A proline, the last of three in a row, stood out in a loop of the target, a MoaD/ThiS family protein from Myxococcia. The starting design, a 69-residue minibinder, laid its second helix across that ring.

Target sequence: MPTVLIPPPYRGPTQGTGEVEVEGGDVLGSLEDVDRKFPGFLAQVVNEDGAVLPFVKLFKNGDQLDVAEALRTPVGGDDEIEVLAAIAGG

Starting binder: SVSIEDFADYIVITLKAGNGEYAFESARHLIDMFVEENDVSDDTLSRLMDILRGKLEDDLLEFVYRYEQ

Structure prediction before any mutation:
């Protein structure tokens, strides 16, 4: 089953849980699966318009996803999706 | 560069999304990263805390008090 890796800045809604098994489909579906189990998680990642929030980076199997296309990226098998905060400025 | 107002909005989202102490720890991690990654001055950090005081509801203001300790 695919999993979503939850680093410390995103463990408020997950109450300290660092990894969540999901059904997948695509990245958005994977993040929605986490939010279904832990309400509040999605609000830290996606805005009401369905765009990835500032400061958020998404990875699949260690490869950074382009935020413009990230949410539609297919997810299945033993894929690992990682959410990271990117606060470093220019 | 990072907008202090946009970052403050993200901290509010983080605090509202989480569960008590877990949310406080999450927000603390983000602010610590912000300070370290951007070499933030004491004056800038104080401004961030003032912005957060203006944005947070009463039950979340405890976060600012604790962070400043």
């Amino acid at each position: 089953m695919p999993t979503v890796l939850i680093p410390p800045p995103y463990r408020g809604p997950t109450q300290g849980t660092g990894e969540v098994e999901v059904e997948g489909g695509d990245v958005l579906g994977s993040l929605e699966d986490v939010d279904r189990k832990f309400p509040g998680f999605l609000a830290q990642v996606v805005n009401e318009d369905g765009a990835v929030l500032p400061f958020v980076k998404l990875f699949k199997n260690g490869d950074q996803l382009d935020v413009a296309e990230a949410l539609r990226t297919p997810v299945g098998g033993d894929d690992e999706i990682e959410v990271l905060a990117a606060i470093a400025g220019g | 560069s990072v907008s202090i107002e946009d970052f403050a909005d993200y901290i509010v989202i983080t605090l509202k999304a989480g569960n008590g102490e877990y949310a406080f720890e999450s927000a603390r991690h983000l602010i610590d990263m912000f300070v370290e990654e951007n070499d933030v001055s004491d004056d800038t950090l104080s401004r961030l805390m003032d912005i957060l005081r203006g944005k947070l509801e009463d039950d979340l203001l405890e976060f600012v008090y604790r962070y400043e300790q």

Besides this proline, P9, helix 2 met the target's G12 and Q15 at one end and its C-terminal tail, around I87, at the other. Helix 1 lay against target Y10, Q44 and F55. Each variant was built on the running best and compared with it. All structures and effects on binding described here came from calculation, and none from experiment.

## Variant 1: G18Y and F34A

Binder G18, in the loop between the helices, only grazed target G12 and P13, while F34 in helix 2 rested on target I87. Replacing both was computed to be strongly unfavorable, and no reliable complex emerged. Tyrosine may have crowded the loop, or alanine may have left I87 uncovered; the variant could not separate these possibilities.

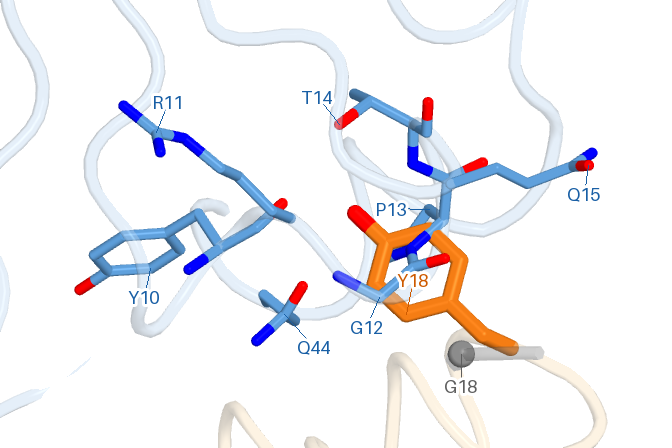
G18Y near target G12, P13 and Q15, with the variant laid onto the earlier pose (old side chain gray, new one orange, target residues blue). Each close-up shows one of several predicted models, with close polar atoms joined by dashes; some don't hold up in repeat predictions, and the text doesn't count them.

## Variant 2: S26Q and H29R

In helix 2, S26 lay against target P9 and hydrogen-bonded to the backbone of P8, P9 and G12, while binder H29 leaned on both prolines. The calculation heavily disfavored this pair of mutations and could not place the binder with confidence. Serine bonds to a backbone at very short range, so the longer glutamine plausibly lacked room, although the arginine may also have contributed.

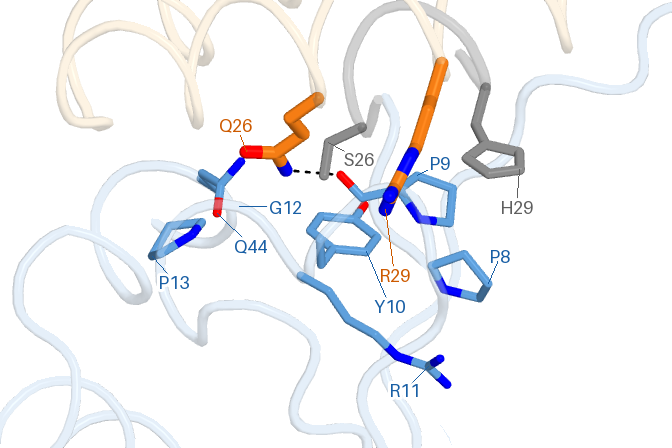
S26Q and H29R beside target P8, P9 and G12.

## Variant 3: S1Q and Y22K

The binder's N-terminal S1 had no lasting contact, whereas Y22 in helix 2 covered target G12, Q15 and G16 and bonded to the Q15 backbone. The variant underperformed in silico. Q1 brushed target G89 and G90, and K22 still touched G12 and Q15 but gave up G16 and the hydrogen bond. Losses elsewhere included the bond from binder T14 to target Q44. A flat ring probably suited this glycine-rich surface better than a flexible chain.

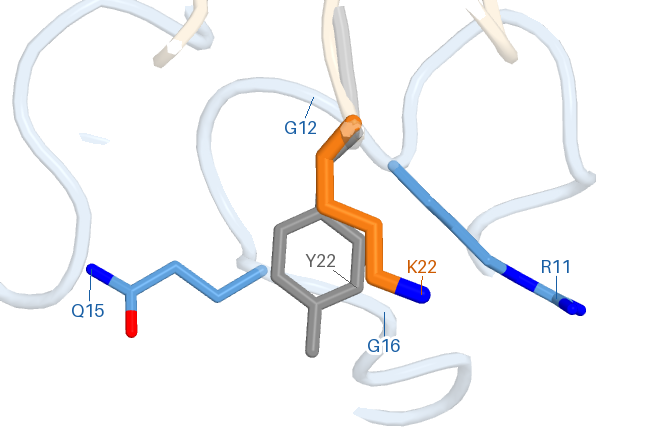
Y22K with target R11, G12, Q15 and G16.

## Variant 4: I13E and Y22R

Here the same tyrosine over target G12, Q15 and G16 became arginine, and I13, which touched target Q44 from helix 1, became glutamate. The mutations were predicted to diminish binding sharply. With no dependable model of the complex, the cause remained open, but both put a charge, costly to strip of water, where a neutral side chain had met the target.

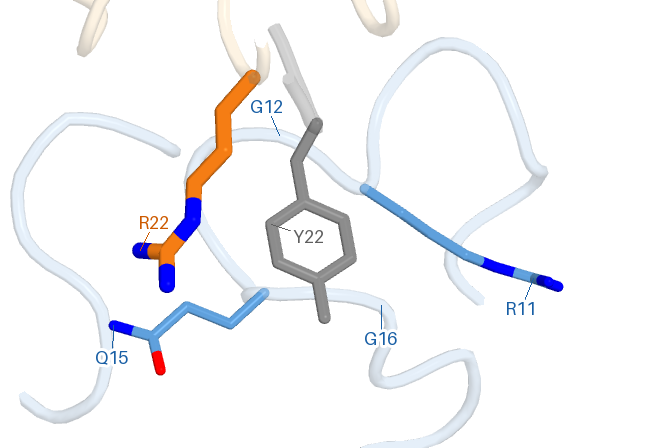
Y22R facing target R11, G12, Q15 and G16.

## Variant 5: V2W and N19K

Near the binder's N-terminus, V2 touched only target F55; in the connecting loop, N19 bonded to the backbone of target G12 and P13 and lay against Q15. The calculation favored this variant, which became the running best. W2 retained F55 and extended to target I87, G89 and G90. K19 stayed on Q15 and bonded to G12 backbone to backbone. The broad indole, bridging F55 and the tail, offered the likeliest explanation, though neither mutation was tested alone.

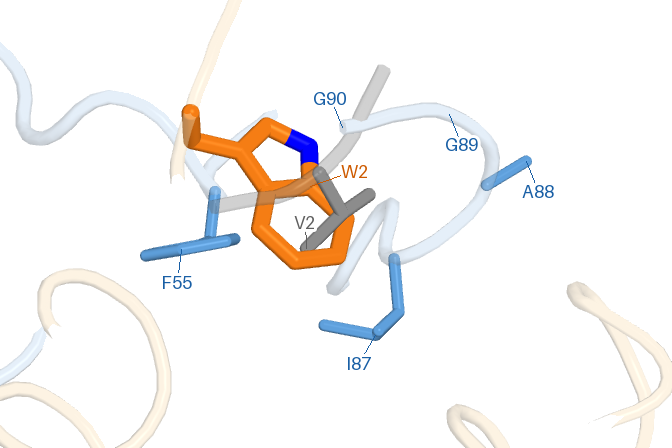
V2W among target F55, I87, G89 and G90, with the old binder laid onto the new pose.

## Variant 6: T14Y and A17N

On helix 1, T14 hydrogen-bonded to target Q44, and A17 sat against target G40 and Q44. Enlarging both gave a variant that underperformed badly in silico. Y14 reached target P9 and bonded to target Y10 and the Q44 backbone, the very bonds that the binder's own Y10 now lost. N17 kept only G40. The new tyrosine seemed to have displaced its neighbor, a reminder that new contacts can come at the expense of existing ones.

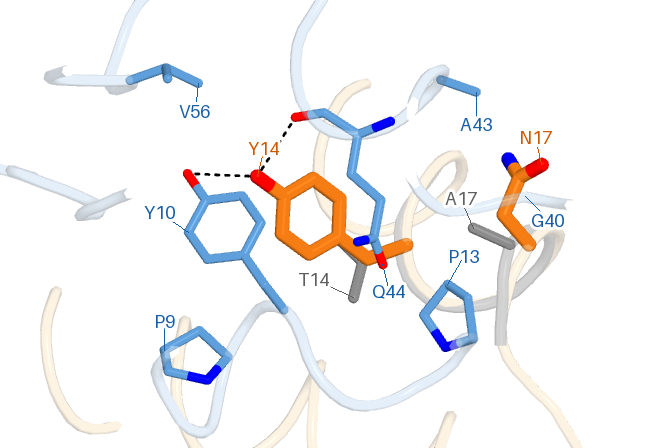
T14Y and A17N with target P9, Y10, G40 and Q44.

## Variant 7: I13K and H29K

Lysines replaced binder I13, which lay against target Q44, and H29, which lay against target P8 and P9. The result was computed to be unfavorable. K29 kept both prolines, but K13 shifted to target L53, and binder T14 lost its bond to Q44. This suggested a disturbance around Q44, without clearing K29 of a part in the outcome.

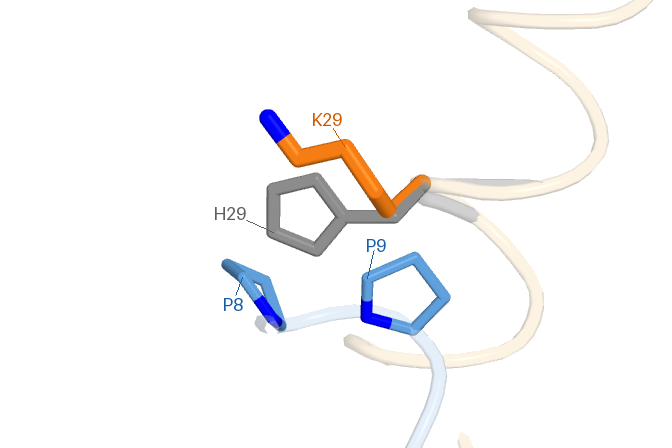
H29K next to target P8 and P9.

## Variant 8: F7M and Y10E

Two aromatic residues of helix 1 changed together. F7 touched target F55 and I87; binder Y10 contacted target Q44, L53 and F55 and bonded to target Y10 and the Q44 backbone. The variant was strongly disfavored by the calculation. M7 kept the same partners, but E10 held only F55 and the bond to target Y10, and binder T14 and K19 lost their hydrogen bonds. A carboxylate was probably a poor substitute for a ring in this partly nonpolar patch.

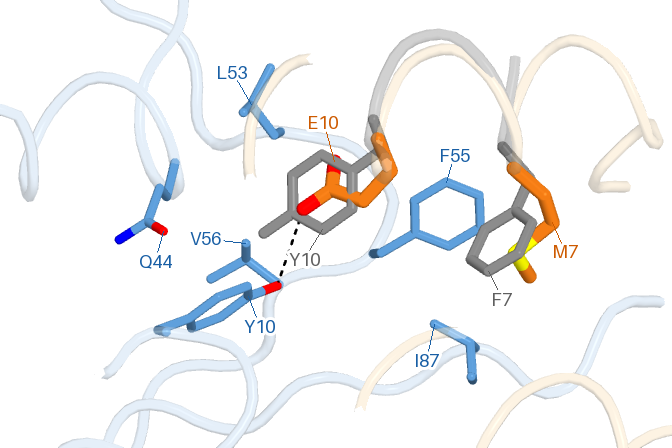
Y10E and F7M with target Y10, Q44, L53, F55 and I87.

## Variant 9: S26T and E37W

Along helix 2, S26 sat on target P9 and bonded to the P8 and G12 backbone, while E37 touched target A88. These mutations were predicted to diminish binding greatly, and the binder found no trustworthy placement. Even threonine's extra methyl group may have been too much beside P9, but the bulky tryptophan could equally have been responsible.

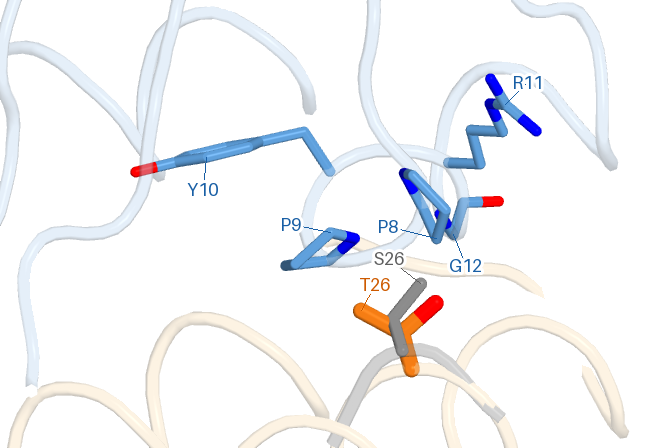
S26T against target P8 through G12.

## Variant 10: I13E and K19P

Binder I13 rested on target Q44, and K19 touched target Q15 while sharing a backbone hydrogen bond with G12. The pair of mutations was computed to be highly unfavorable. E13 made no persistent contact, P19 kept Q15 without the bond, and binder A17 moved from target G40 to P13. Proline lacks an amide hydrogen and restricts a loop, which may explain the lost bond; I13E had also appeared in an earlier poor variant.

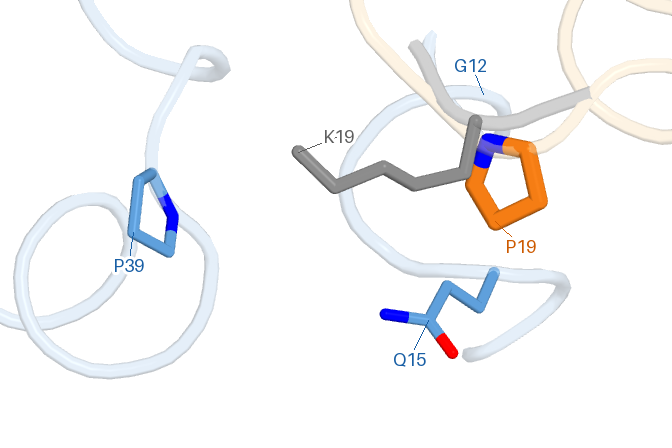
K19P near target G12, Q15 and P39.

## Variant 11: M33K and N38M

Toward the end of helix 2, M33 contacted target A85 and I87, and N38 bonded to the backbone of target I87 and G89. The mutations were computed to be roughly neutral and were not carried forward. K33 kept both contacts, presumably through its hydrocarbon stem, and M38 settled against target I87 and A88. Nonpolar contact may have offset the missing hydrogen bonds.

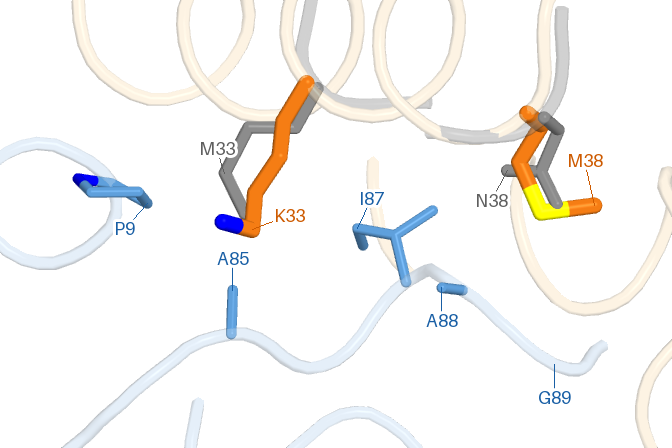
N38M and M33K along target A85, I87, A88 and G89.

## Variant 12: A17Q and S26W

Two small binder residues grew: A17, against target G40 and Q44, and S26, bonded to the target backbone around P9. The variant underperformed by a wide margin in silico and yielded no credible bound arrangement. Tryptophan seemed unlikely to fit in the serine's space, consistent with the other replacements of S26, although each had come with a second mutation.

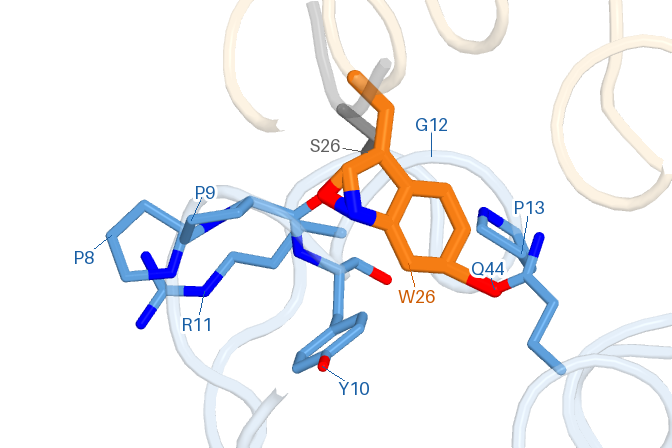
S26W with target P8, P9, G12 and P13.

## Variant 13: A17I and H29Q

The alanine facing target G40 and Q44 now became isoleucine, and the histidine on target P8 and P9 became glutamine. This combination was predicted to boost binding and joined W2 and K19 in the running best. I17 added target P13 to its contacts, while Q29 only skimmed P8 and P9. Binder W2 gained target P54, and I13 moved from target Q44 to A43. Isoleucine plausibly filled spare room beside P13 with nonpolar surface, but its share could not be separated from the glutamine's.

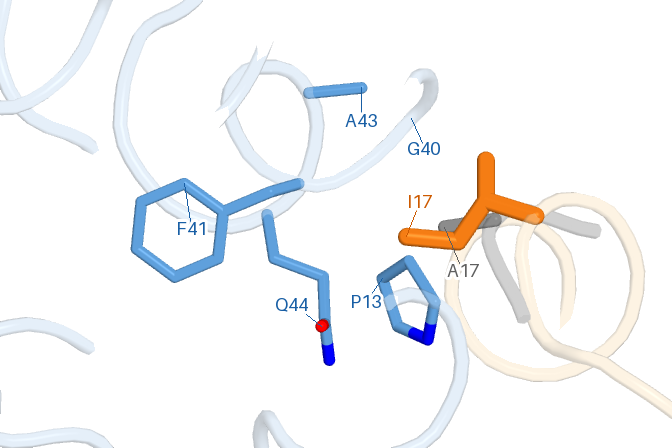
A17I among target P13, G40, A43 and Q44.

## Variant 14: Y10N and F34Q

Amides replaced two binder rings: Y10, with its hydrogen bonds and its contacts to target Q44, L53 and F55, and F34, which covered target I87. The calculation disfavored the variant severely and left its position on the target uncertain. Smaller polar side chains probably could not replace the nonpolar surface removed from the two helices.

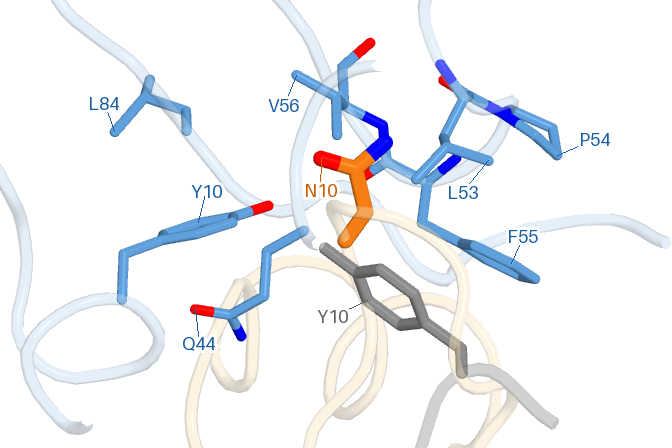
Y10N near target Y10, Q44, L53 and F55, with the variant laid onto the earlier pose.

## Variant 15: G18D and F34L

The loop glycine at the edge of target G12 and P13 became aspartate, and the phenylalanine on target I87 became leucine. A steep fall in binding was predicted, with no convincing complex to inspect. Leucine preserved nonpolar character, so either the ring's shape mattered or the loop needed glycine's flexibility, or perhaps both. Either reading would also fit variant 1.

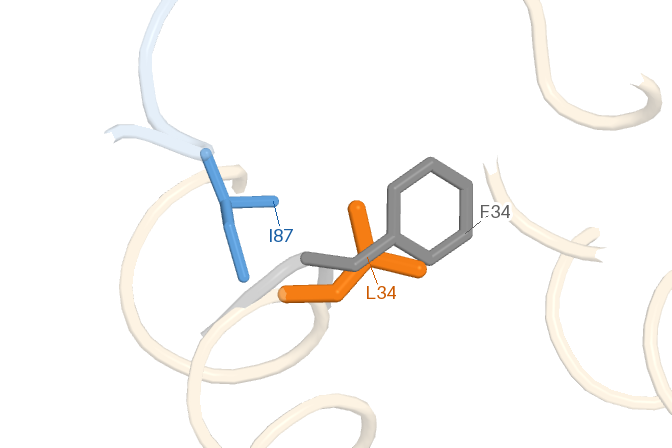
F34L beside target I87.

## Variant 16: Y10W and Y22F

Two binder tyrosines were exchanged for other aromatics. Y10 had bonded to target Y10 and the Q44 backbone, and Y22 to the backbone of target Q15. The variant underperformed the running best in silico. W10 kept the Q44 bond and reached target I87, but lost L53 and the bond to target Y10. F22 covered the same residues as before without a hydrogen bond. One or both hydroxyl groups thus appeared to contribute beyond what the rings supplied.

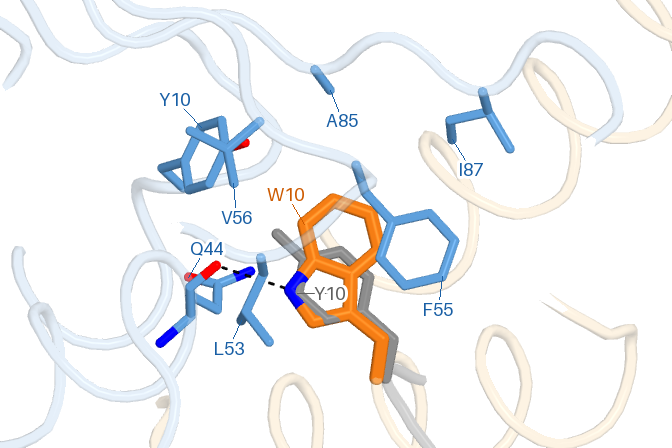
Y10W with target Y10, Q44, L53, F55 and I87.

## Variant 17: F34M and E37M

On helix 2, F34 lay on target I87, and E37 touched target A88 and, in this running best, bonded to the backbone of both. The two methionines were computed to be very unfavorable. M34 still met I87 and M37 still met A88, but the hydrogen bonds disappeared and binder W2 lost target P54. The missing bonds, or the trade of a rigid ring for a flexible chain, could account for the decline.

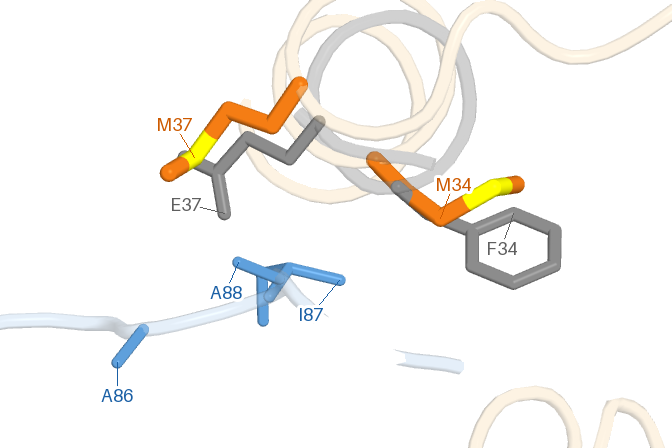
E37M and F34M along target A86, I87 and A88.

## What the target wants from a binder

The best design overall was variant 13, which carried V2W, A17I, N19K and H29Q and far outperformed the starting binder in silico, with a confidently modelled interface.

Final binder: SWSIEDFADYIVITLKIGKGEYAFESARQLIDMFVEENDVSDDTLSRLMDILRGKLEDDLLEFVYRYEQ

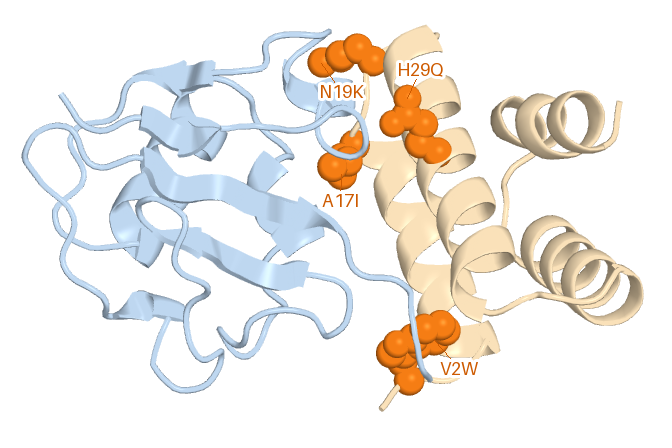
The whole final complex, with the target pale blue, the binder pale orange and the side chains that differ from the start as orange spheres.

The predictions favored aromatic cover for target F55 and I87, supplied by binder W2, F7 and F34, and a branched nonpolar residue at binder position 17 against target P13, G40 and Q44. They favored tyrosines at binder positions 10 and 22, which combined ring contact with hydrogen bonding, and a small serine at 26 against the target backbone near P9. The preferred design also kept the bonds from binder T14 to target Q44, from the K19 backbone to target G12, and from E37 to the target's tail. Binder positions 33 and 38 tolerated the one change tried, and 29 accepted glutamine.

The calculations argued against enlarging binder G18 or S26, placing a charge at 10, 13 or 22, removing the ring at 34, putting proline at 19, or adding a competing tyrosine at 14. Because every mutation came with a partner, these preferences for single positions remained inferences.